# Designing a minibinder against a GIY-YIG domain protein

An arginine stands out at this site on the target, a GIY-YIG domain-containing protein from Eubacteriales. It is a positive charge among glutamates, next to a strand surface of phenylalanines and isoleucines, so a binder meets charged and oily patches side by side.

Target sequence: MFDWNRDGKVDPVDIDIWLGYDDDNDNNSPITIDLNGHTFSFVQELEPKRNFWGKIKEFSPQAVLFKKDQKPLHRFGLETFCRFSLNSSRYYGAKGVYALLDETYLLYVGKTDNLAQRINYDYGLISAKDCYLGSPETNCKINSLIRYKYQNGERTFLFFLETDNADVIEQDLVNSLRPPVNLI

Starting binder, a 90-residue helical minibinder: MNLRFPLPYLLILRRDMKRELRKGAKDKRVSKRLSRYYLRFERKYGKELKEMAKEFPNDPEMRKLYKKVMKVFRQVRRLYRRLERERKKQ

Predicted starting complex, target first:
């Protein structure tokens, strides 16, 4: 009975219900965000794979390498990782700029010649080699950030701008918006 | 708070809730998770969003964005209430 005025305040939502509220009725419209004059389209939530019990599946591929000539782990190589992937194959070979957002902030901006490769394999499937000095830290950084956020009840969302001008736009956005994950 | 960022989140949450309600809210785990997403957002940002109307008296573009954000926020709250009603029937 009290579903439209639960906080006890006079709220315009009750008026909307009364007046036959006619907003969009499905999800056909693209969801977009403007980042410093560039329009990005929503691709997908990057939800990590979960086990039967609903917990985030965790992976530690660096634990498999017990060889005598192991280099030290880099600072994100110590983390526990998750797995995620894109649902659609249409991003294979897609060149452009991608943005990772949480609920209210821009977290990271990057560029790619192949969005599906970047998300499904570089970030979404951490290899043992990714964890050790000599490999870039970014793969482990992004993966472990996503795992951490979901374990804390948060969400991450992928937006994409397909473009041949990825270098210029990515540099513009990093310089102008200073996404915090780019800076660490 | 930058109002440009809550809007895509709220639109995505609205889409997710509409989709689950079209399915009859049959997946209790998904329904519970969507409810938690709303409650977390409302608890963390709900008061700040309601107060921000006072911060843009001379910026018509920001006032337009605020009205859109609040419209979608209220839609999400209504969907949350429907989702909770469907969960409680079970």
């Amino acid at each position: 009975m009290f579903d439209w005025n639960r906080d006890g305040k006079v709220d315009p939502v009750d008026i909307d219900i009364w007046l036959g509220y006619d907003d969009d009725n499905d999800n056909n419209s693209p969801i977009t965000i403007d980042l410093n004059g560039h329009t990005f389209s929503f691709v997908q939530e990057l939800e990590p794979k979960r086990n039967f019990w609903g917990k985030i599946k965790e992976f530690s591929p660096q634990a498999v390498l017990f060889k005598k000539d192991q280099k030290p782990l880099h600072r994100f190589g110590l983390e526990t990782f998750c797995r995620f992937s894109l649902n659609s194959s249409r991003y294979y070979g897609a060149k452009g700029v991608y943005a990772l957002l949480d609920e209210t902030y821009l977290l990271y901006v990057g560029k790619t010649d192949n969005l599906a490769q970047r998300i499904n394999y570089d970030y979404g499937l951490i290899s043992a080699k990714d964890c050790y000095l000599g490999s870039p830290e970014t793969n482990c950084k992004i993966n472990s950030l996503i795992r951490y956020k979901y374990q804390n009840g948060e969400r991450t969302f992928l937006f994409f701008l397909e473009t041949d001008n990825a270098d210029v736009i990515e540099q513009d956005l990093v310089n102008s918006l200073r996404p915090p994950v780019n800076l660490i | 708070m930058n109002l440009r960022f809550p809007l895509p989140y709220l639109l995505i949450l609205r889409r997710d809730m509409k989709r689950e309600l079209r399915k009859g809210a049959k997946d209790k785990r998904v329904s519970k998770r969507l409810s938690r997403y709303y409650l977390r957002f409302e608890r963390k940002y709900g008061k700040e969003l309601k107060e921000m109307a006072k911060e843009f008296p001379n910026d018509p573009e920001m006032r337009k964005l605020y009205k859109k954000v609040m419209k979608v926020f209220r839609q999400v709250r209504r969907l949350y209430r429907r989702l909770e009603r469907e969960r409680k029937k079970q």

Nothing here is measured in a lab: the structures and the effect of each mutation all come from computational prediction.

That arginine is the target's R155. Binder helix 1 lies across it and the nonpolar strands, helix 2 meets the surrounding loops, and helix 3 reaches toward the target's N-terminal segment. Each step mutates the running best, which at first is the starting binder.

## Helix 1 and the nonpolar strands

Step 1 is F5M/I12K/R19D, and predicted affinity falls sharply. Binder F5 rests against target I33, T104, Y105 and L106, whereas methionine holds no lasting contact. At binder position 12, lysine keeps isoleucine's contacts with target F42 and F157 and adds a salt bridge to E45, but brings its charge close to R155. Binder D19 hydrogen bonds to target N27, which the arginine only grazed, and the pose moves. Losing the ring and charging a nonpolar patch are both plausible costs, though this step cannot separate them.

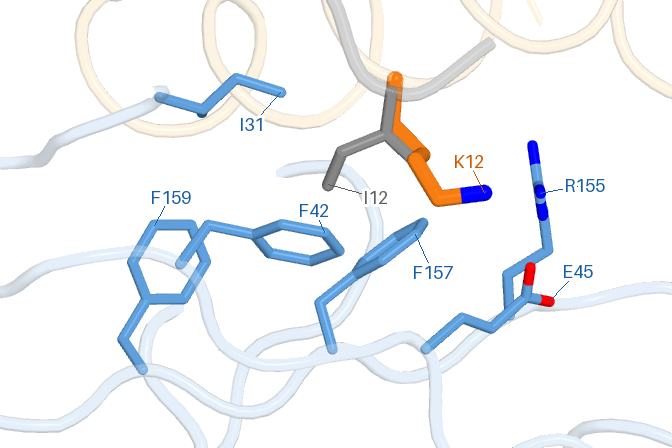
I12K near target F42, E45, R155 and F157, with the old side chain gray, the new one orange and target residues blue. These views use one predicted model apiece and draw its polar contacts as dashes; the text goes by what most predictions agree on, which may be fewer bonds.

Step 2 tries F5E alone. Computed binding goes far down, and the model cannot place the binder reliably. Glutamate puts a charge where the ring met target I33, Y105 and L106, close to the acidic D102 and E103. Together with methionine's lost contacts, this suggests a spot that wants a bulky, probably aromatic, hydrophobe.

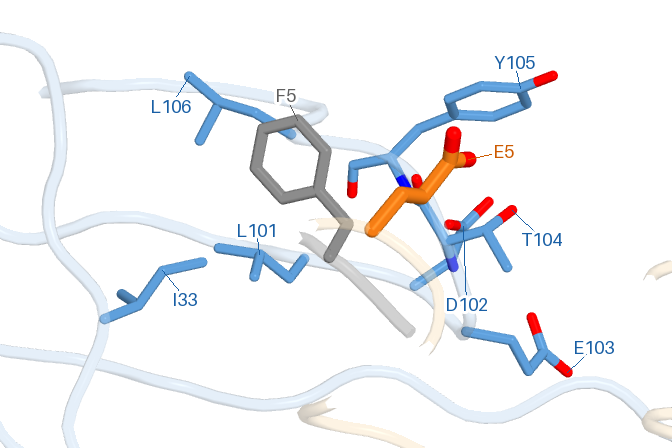
F5E laid onto the earlier pose, with target I33, E103, Y105 and L106.

In step 3, R15A/D16Y/R33S comes out far behind in the prediction, again without a trustworthy pose. Binder R15 only skimmed target N27, I31 and F42. Binder D16 formed a salt bridge with target R155 despite the nearby E45, and binder R33 paired with target E47 despite the nearby R50. Neither tyrosine nor serine can supply those charges, but no single mutation can be blamed here.

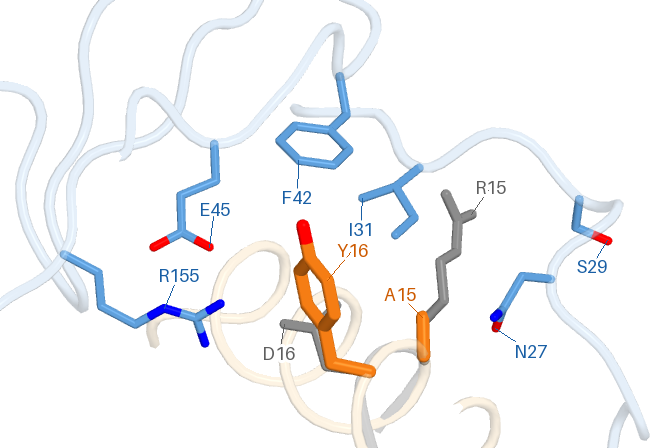
D16Y and R15A laid onto the earlier pose, with target N27, I31, E45 and R155.

## The edges of the interface

With V30K in step 4, predicted affinity rises, and this becomes the running best. Neither valine nor lysine at this helix 2 position touches the target steadily. The pose shifts, however, bringing binder R29 against target W53 and binder R33 against R50. The benefit may be indirect, through better seating of helix 2 or extra positive charge near an acidic target.

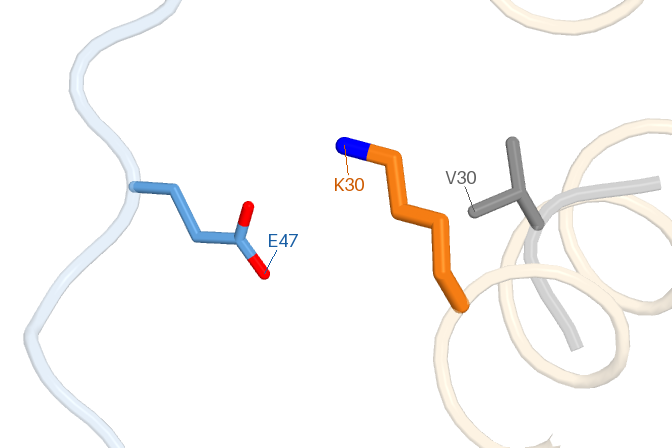
V30K with target E47.

Step 5, L11Q, also comes out ahead in the prediction and is carried forward. Glutamine lies against target I31 just as leucine did. As the pose adjusts, binder P8 gains contact with target F159 and binder I12 with I31. Glutamine's methylenes can cover a hydrophobe while its amide faces water, which may suit this position, but the visible gains belong to its neighbors.

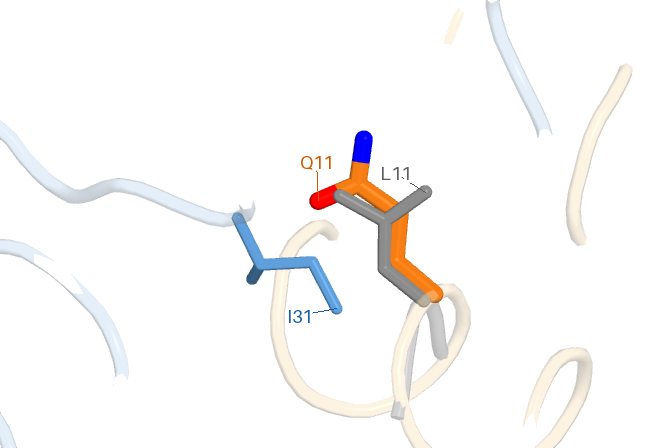
L11Q beside target I31, with the old binder laid onto the new pose.

Predicted affinity is lower for step 6, R15Y/L79M/R82Q, so the running best stays. Binder R15 now lies against target I31, and tyrosine gives that up. In helix 3, position 79 has no steady partner with either side chain, and position 82 loses a faint touch on target D14. The shifted pose adds a salt bridge from binder K71 to target D22 and a hydrogen bond from binder R40 to the target's N152 backbone, while binder Y45 stops packing against target T104. Position 15 is a reasonable suspect, although it is not isolated.

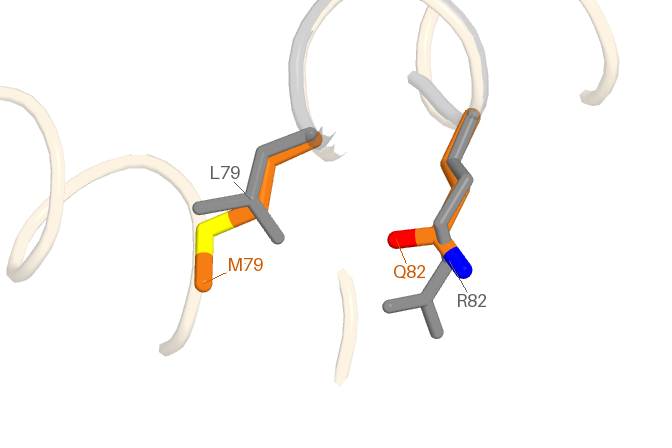
R82Q and L79M, with the old binder laid onto the new pose and no target residue close enough to draw.

## The acidic loops and their surroundings

Y45W, step 7, leaves computed binding about level and is not kept. Binder Y45 sits against target E103 and T104 and hydrogen bonds to T104, while tryptophan only brushes them. Binder K44 picks up a salt bridge to E103 and a hydrogen bond to T104, perhaps compensating.

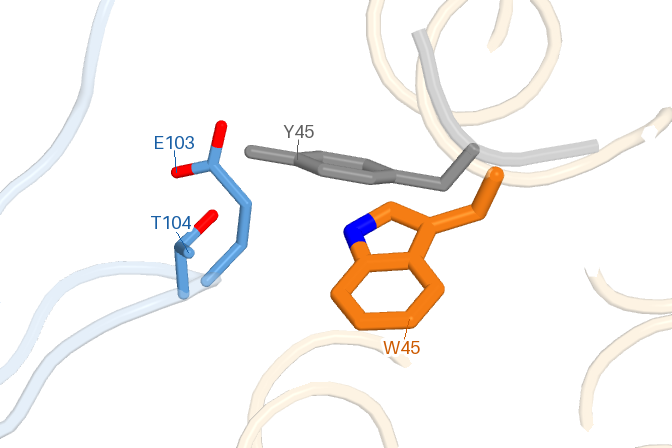
Y45W with target E103 and T104.

Step 8 is R14K, and predicted affinity is essentially unchanged. Binder R14 hardly reaches target D26, whereas lysine nestles against it and forms salt bridges with D24 and D26. Such pairs may earn little when they compete with water. The running best keeps arginine.

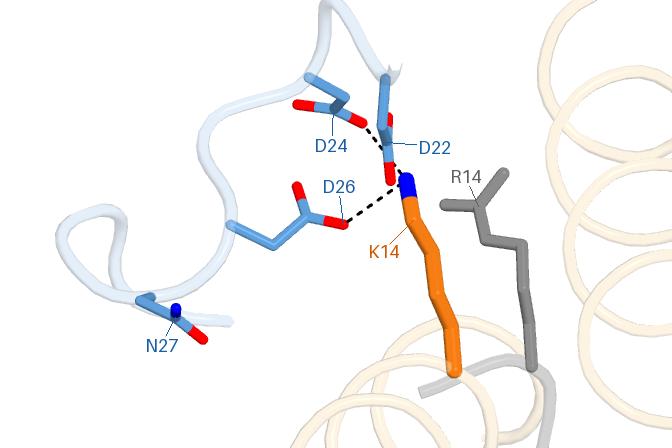
R14K with target D22, D24, D26 and N27.

Step 9 brings Y9S/I12L/R78N, and computed binding goes down steeply. Binder Y9 spans target E103, R155 and F157. Serine still touches E103 and F157 and hydrogen bonds to the E103 backbone, but loses R155. Leucine at binder position 12 keeps target I31, F42 and F157, and position 78 has no steady contact before or after. The pose moves, and binder F5 loses target L101. Removing the large tyrosine ring seems the likeliest cause, though leucine's different shape could contribute.

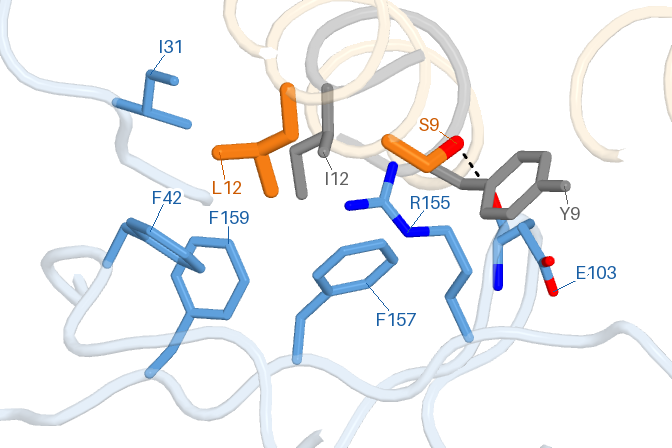
I12L and Y9S with target I31, F42, E103, R155 and F157.

For step 10, P6L/M52A/E61K, predicted affinity is higher, making it the running best. Leucine at binder position 6 settles against target E103, which proline only grazed, while positions 52 and 61 stay out of steady contact. Binder F5 gains E103, and binder K44 bonds to E103 and T104. In exchange, packing is lost between binder F5, P8 and R40 and target L35, F159 and E154, respectively. A closer fit to the E103 loop could explain the gain, as could the added positive charge, so the credit stays with the set.

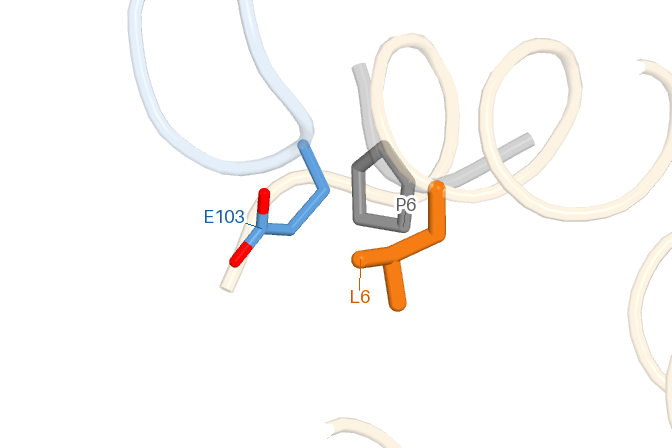
P6L with target E103.

Step 11 tests R33S alone, and the prediction is roughly a tie, so arginine stays. Serine gives up the salt bridge to target E47 and the contact with R50, and binder R29 loses its packing against target W53. Relief of the repulsion from R50 may offset this. Although the background has changed, the result points toward R15A or D16Y as the trouble in step 3.

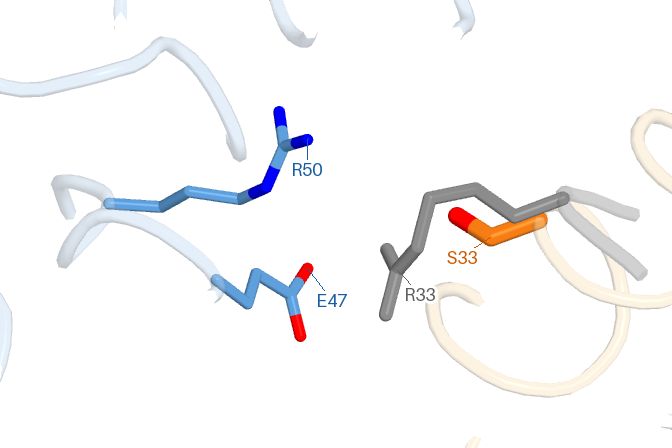
R33S with target E47 and R50.

## Helix 3 and the helix 1 face

L79V in step 12 makes no real difference to predicted affinity and is set aside. Valine reaches target W18, where leucine had no steady partner. Meanwhile, hydrogen bonds are lost from binder R15 to the target's S29 backbone and from binder K44 to target T104, possibly cancelling any benefit.

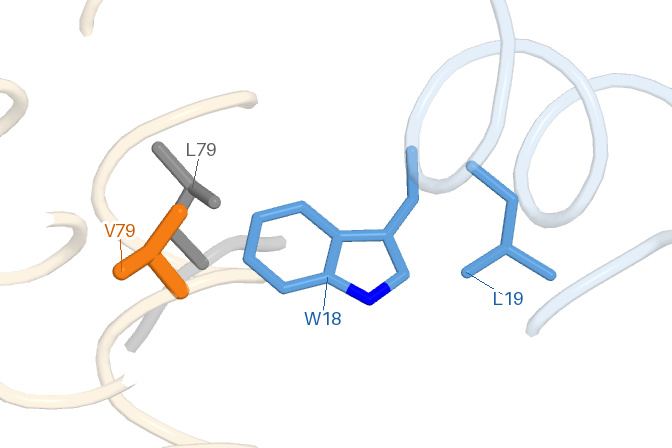
L79V with target W18 and L19.

Computed binding holds steady in step 13, Q75T, which is not adopted. The binder's glutamine skims target D22 and D26, and the shorter threonine skims V13 instead. Binder R22 gains contact with target G20. Position 75 appears too loosely engaged to matter much.

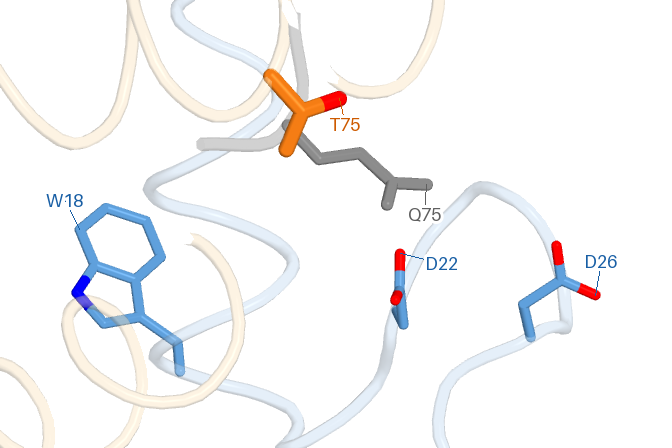
Q75T with target W18, D22 and D26.

Step 14, L13F/K50P/R82H, comes out about even in the prediction, leaving the running best as it is. Binder position 13 only brushes target R155 with either side chain, and positions 50 and 82 have no steady partners. The pose shifts, bringing binder P8 against target I33 and F159 and binder I12 against F159, yet these contacts yield no net predicted gain.

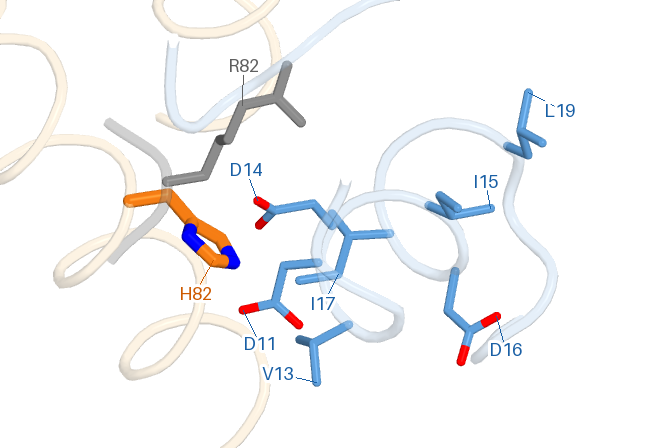
R82H with target D11, V13, D14 and I17.

Step 15 is P8Q/L21K/K44R, and predicted affinity falls a long way, with no dependable placement of the binder. Binder P8 sat lightly by target I31, T32, I33 and F159, where a longer, polar glutamine may not fit. Binder L21 had no steady target contact, so lysine might instead disturb the binder's own fold. Arginine keeps binder K44's charge but may not reproduce its bonds to target E103 and T104. The cause remains unresolved.

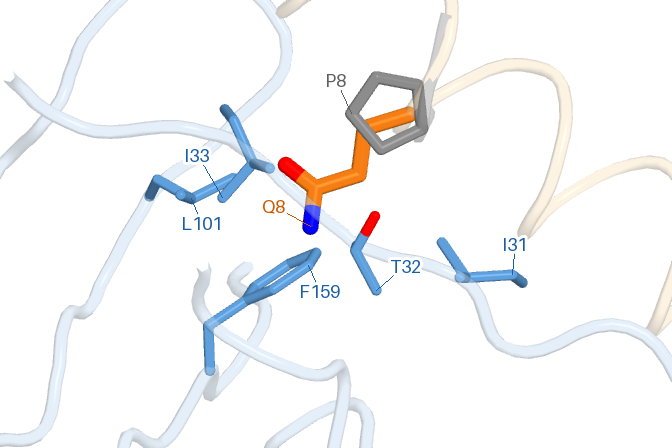
P8Q laid onto the earlier pose, with target I31, T32, I33 and F159.

## What the target asks of a binder

The overall best is the step 10 design, carrying P6L/L11Q/V30K/M52A/E61K. Its modelled interface is confident, and its predicted affinity is far higher than the starting binder's.

Final sequence: MNLRFLLPYLQILRRDMKRELRKGAKDKRKSKRLSRYYLRFERKYGKELKEAAKEFPNDPKMRKLYKKVMKVFRQVRRLYRRLERERKKQ

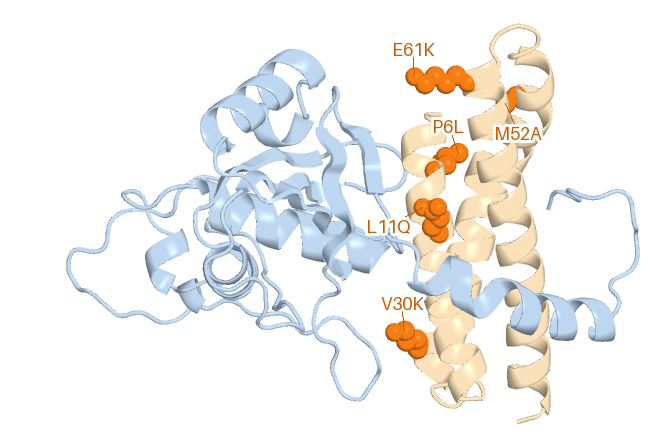
The final complex, with the target pale blue, the binder pale orange and side chains that differ from the start as orange spheres.

The predictions favor an interface carried by helix 1. The clearest requirement is a bulky hydrophobe at binder position 5, here phenylalanine against target I33, Y105 and L106. With less certainty, since they were only changed in combinations, they favor aromatic Y9 across target E103, R155 and F157, nonpolar I12 on I31, F42 and F157, acidic D16 opposite R155, R15 along I31, and compact P8.

Around that core, binder Q11 and K30 each raise predicted affinity, and L6 does so in company with A52 and K61. Helix 2 meets the acidic loops through binder R40 at target E154 and binder K44 and Y45 at E103 and T104. Binder positions 14, 33, 45, 75 and 79 each tolerate the single substitution tried.

Avoid an acid at binder position 5, and be wary of charging position 12, shrinking Y9, or stripping the charges from R15 and D16. An extra salt bridge or contact at the periphery is no guarantee of better computed binding.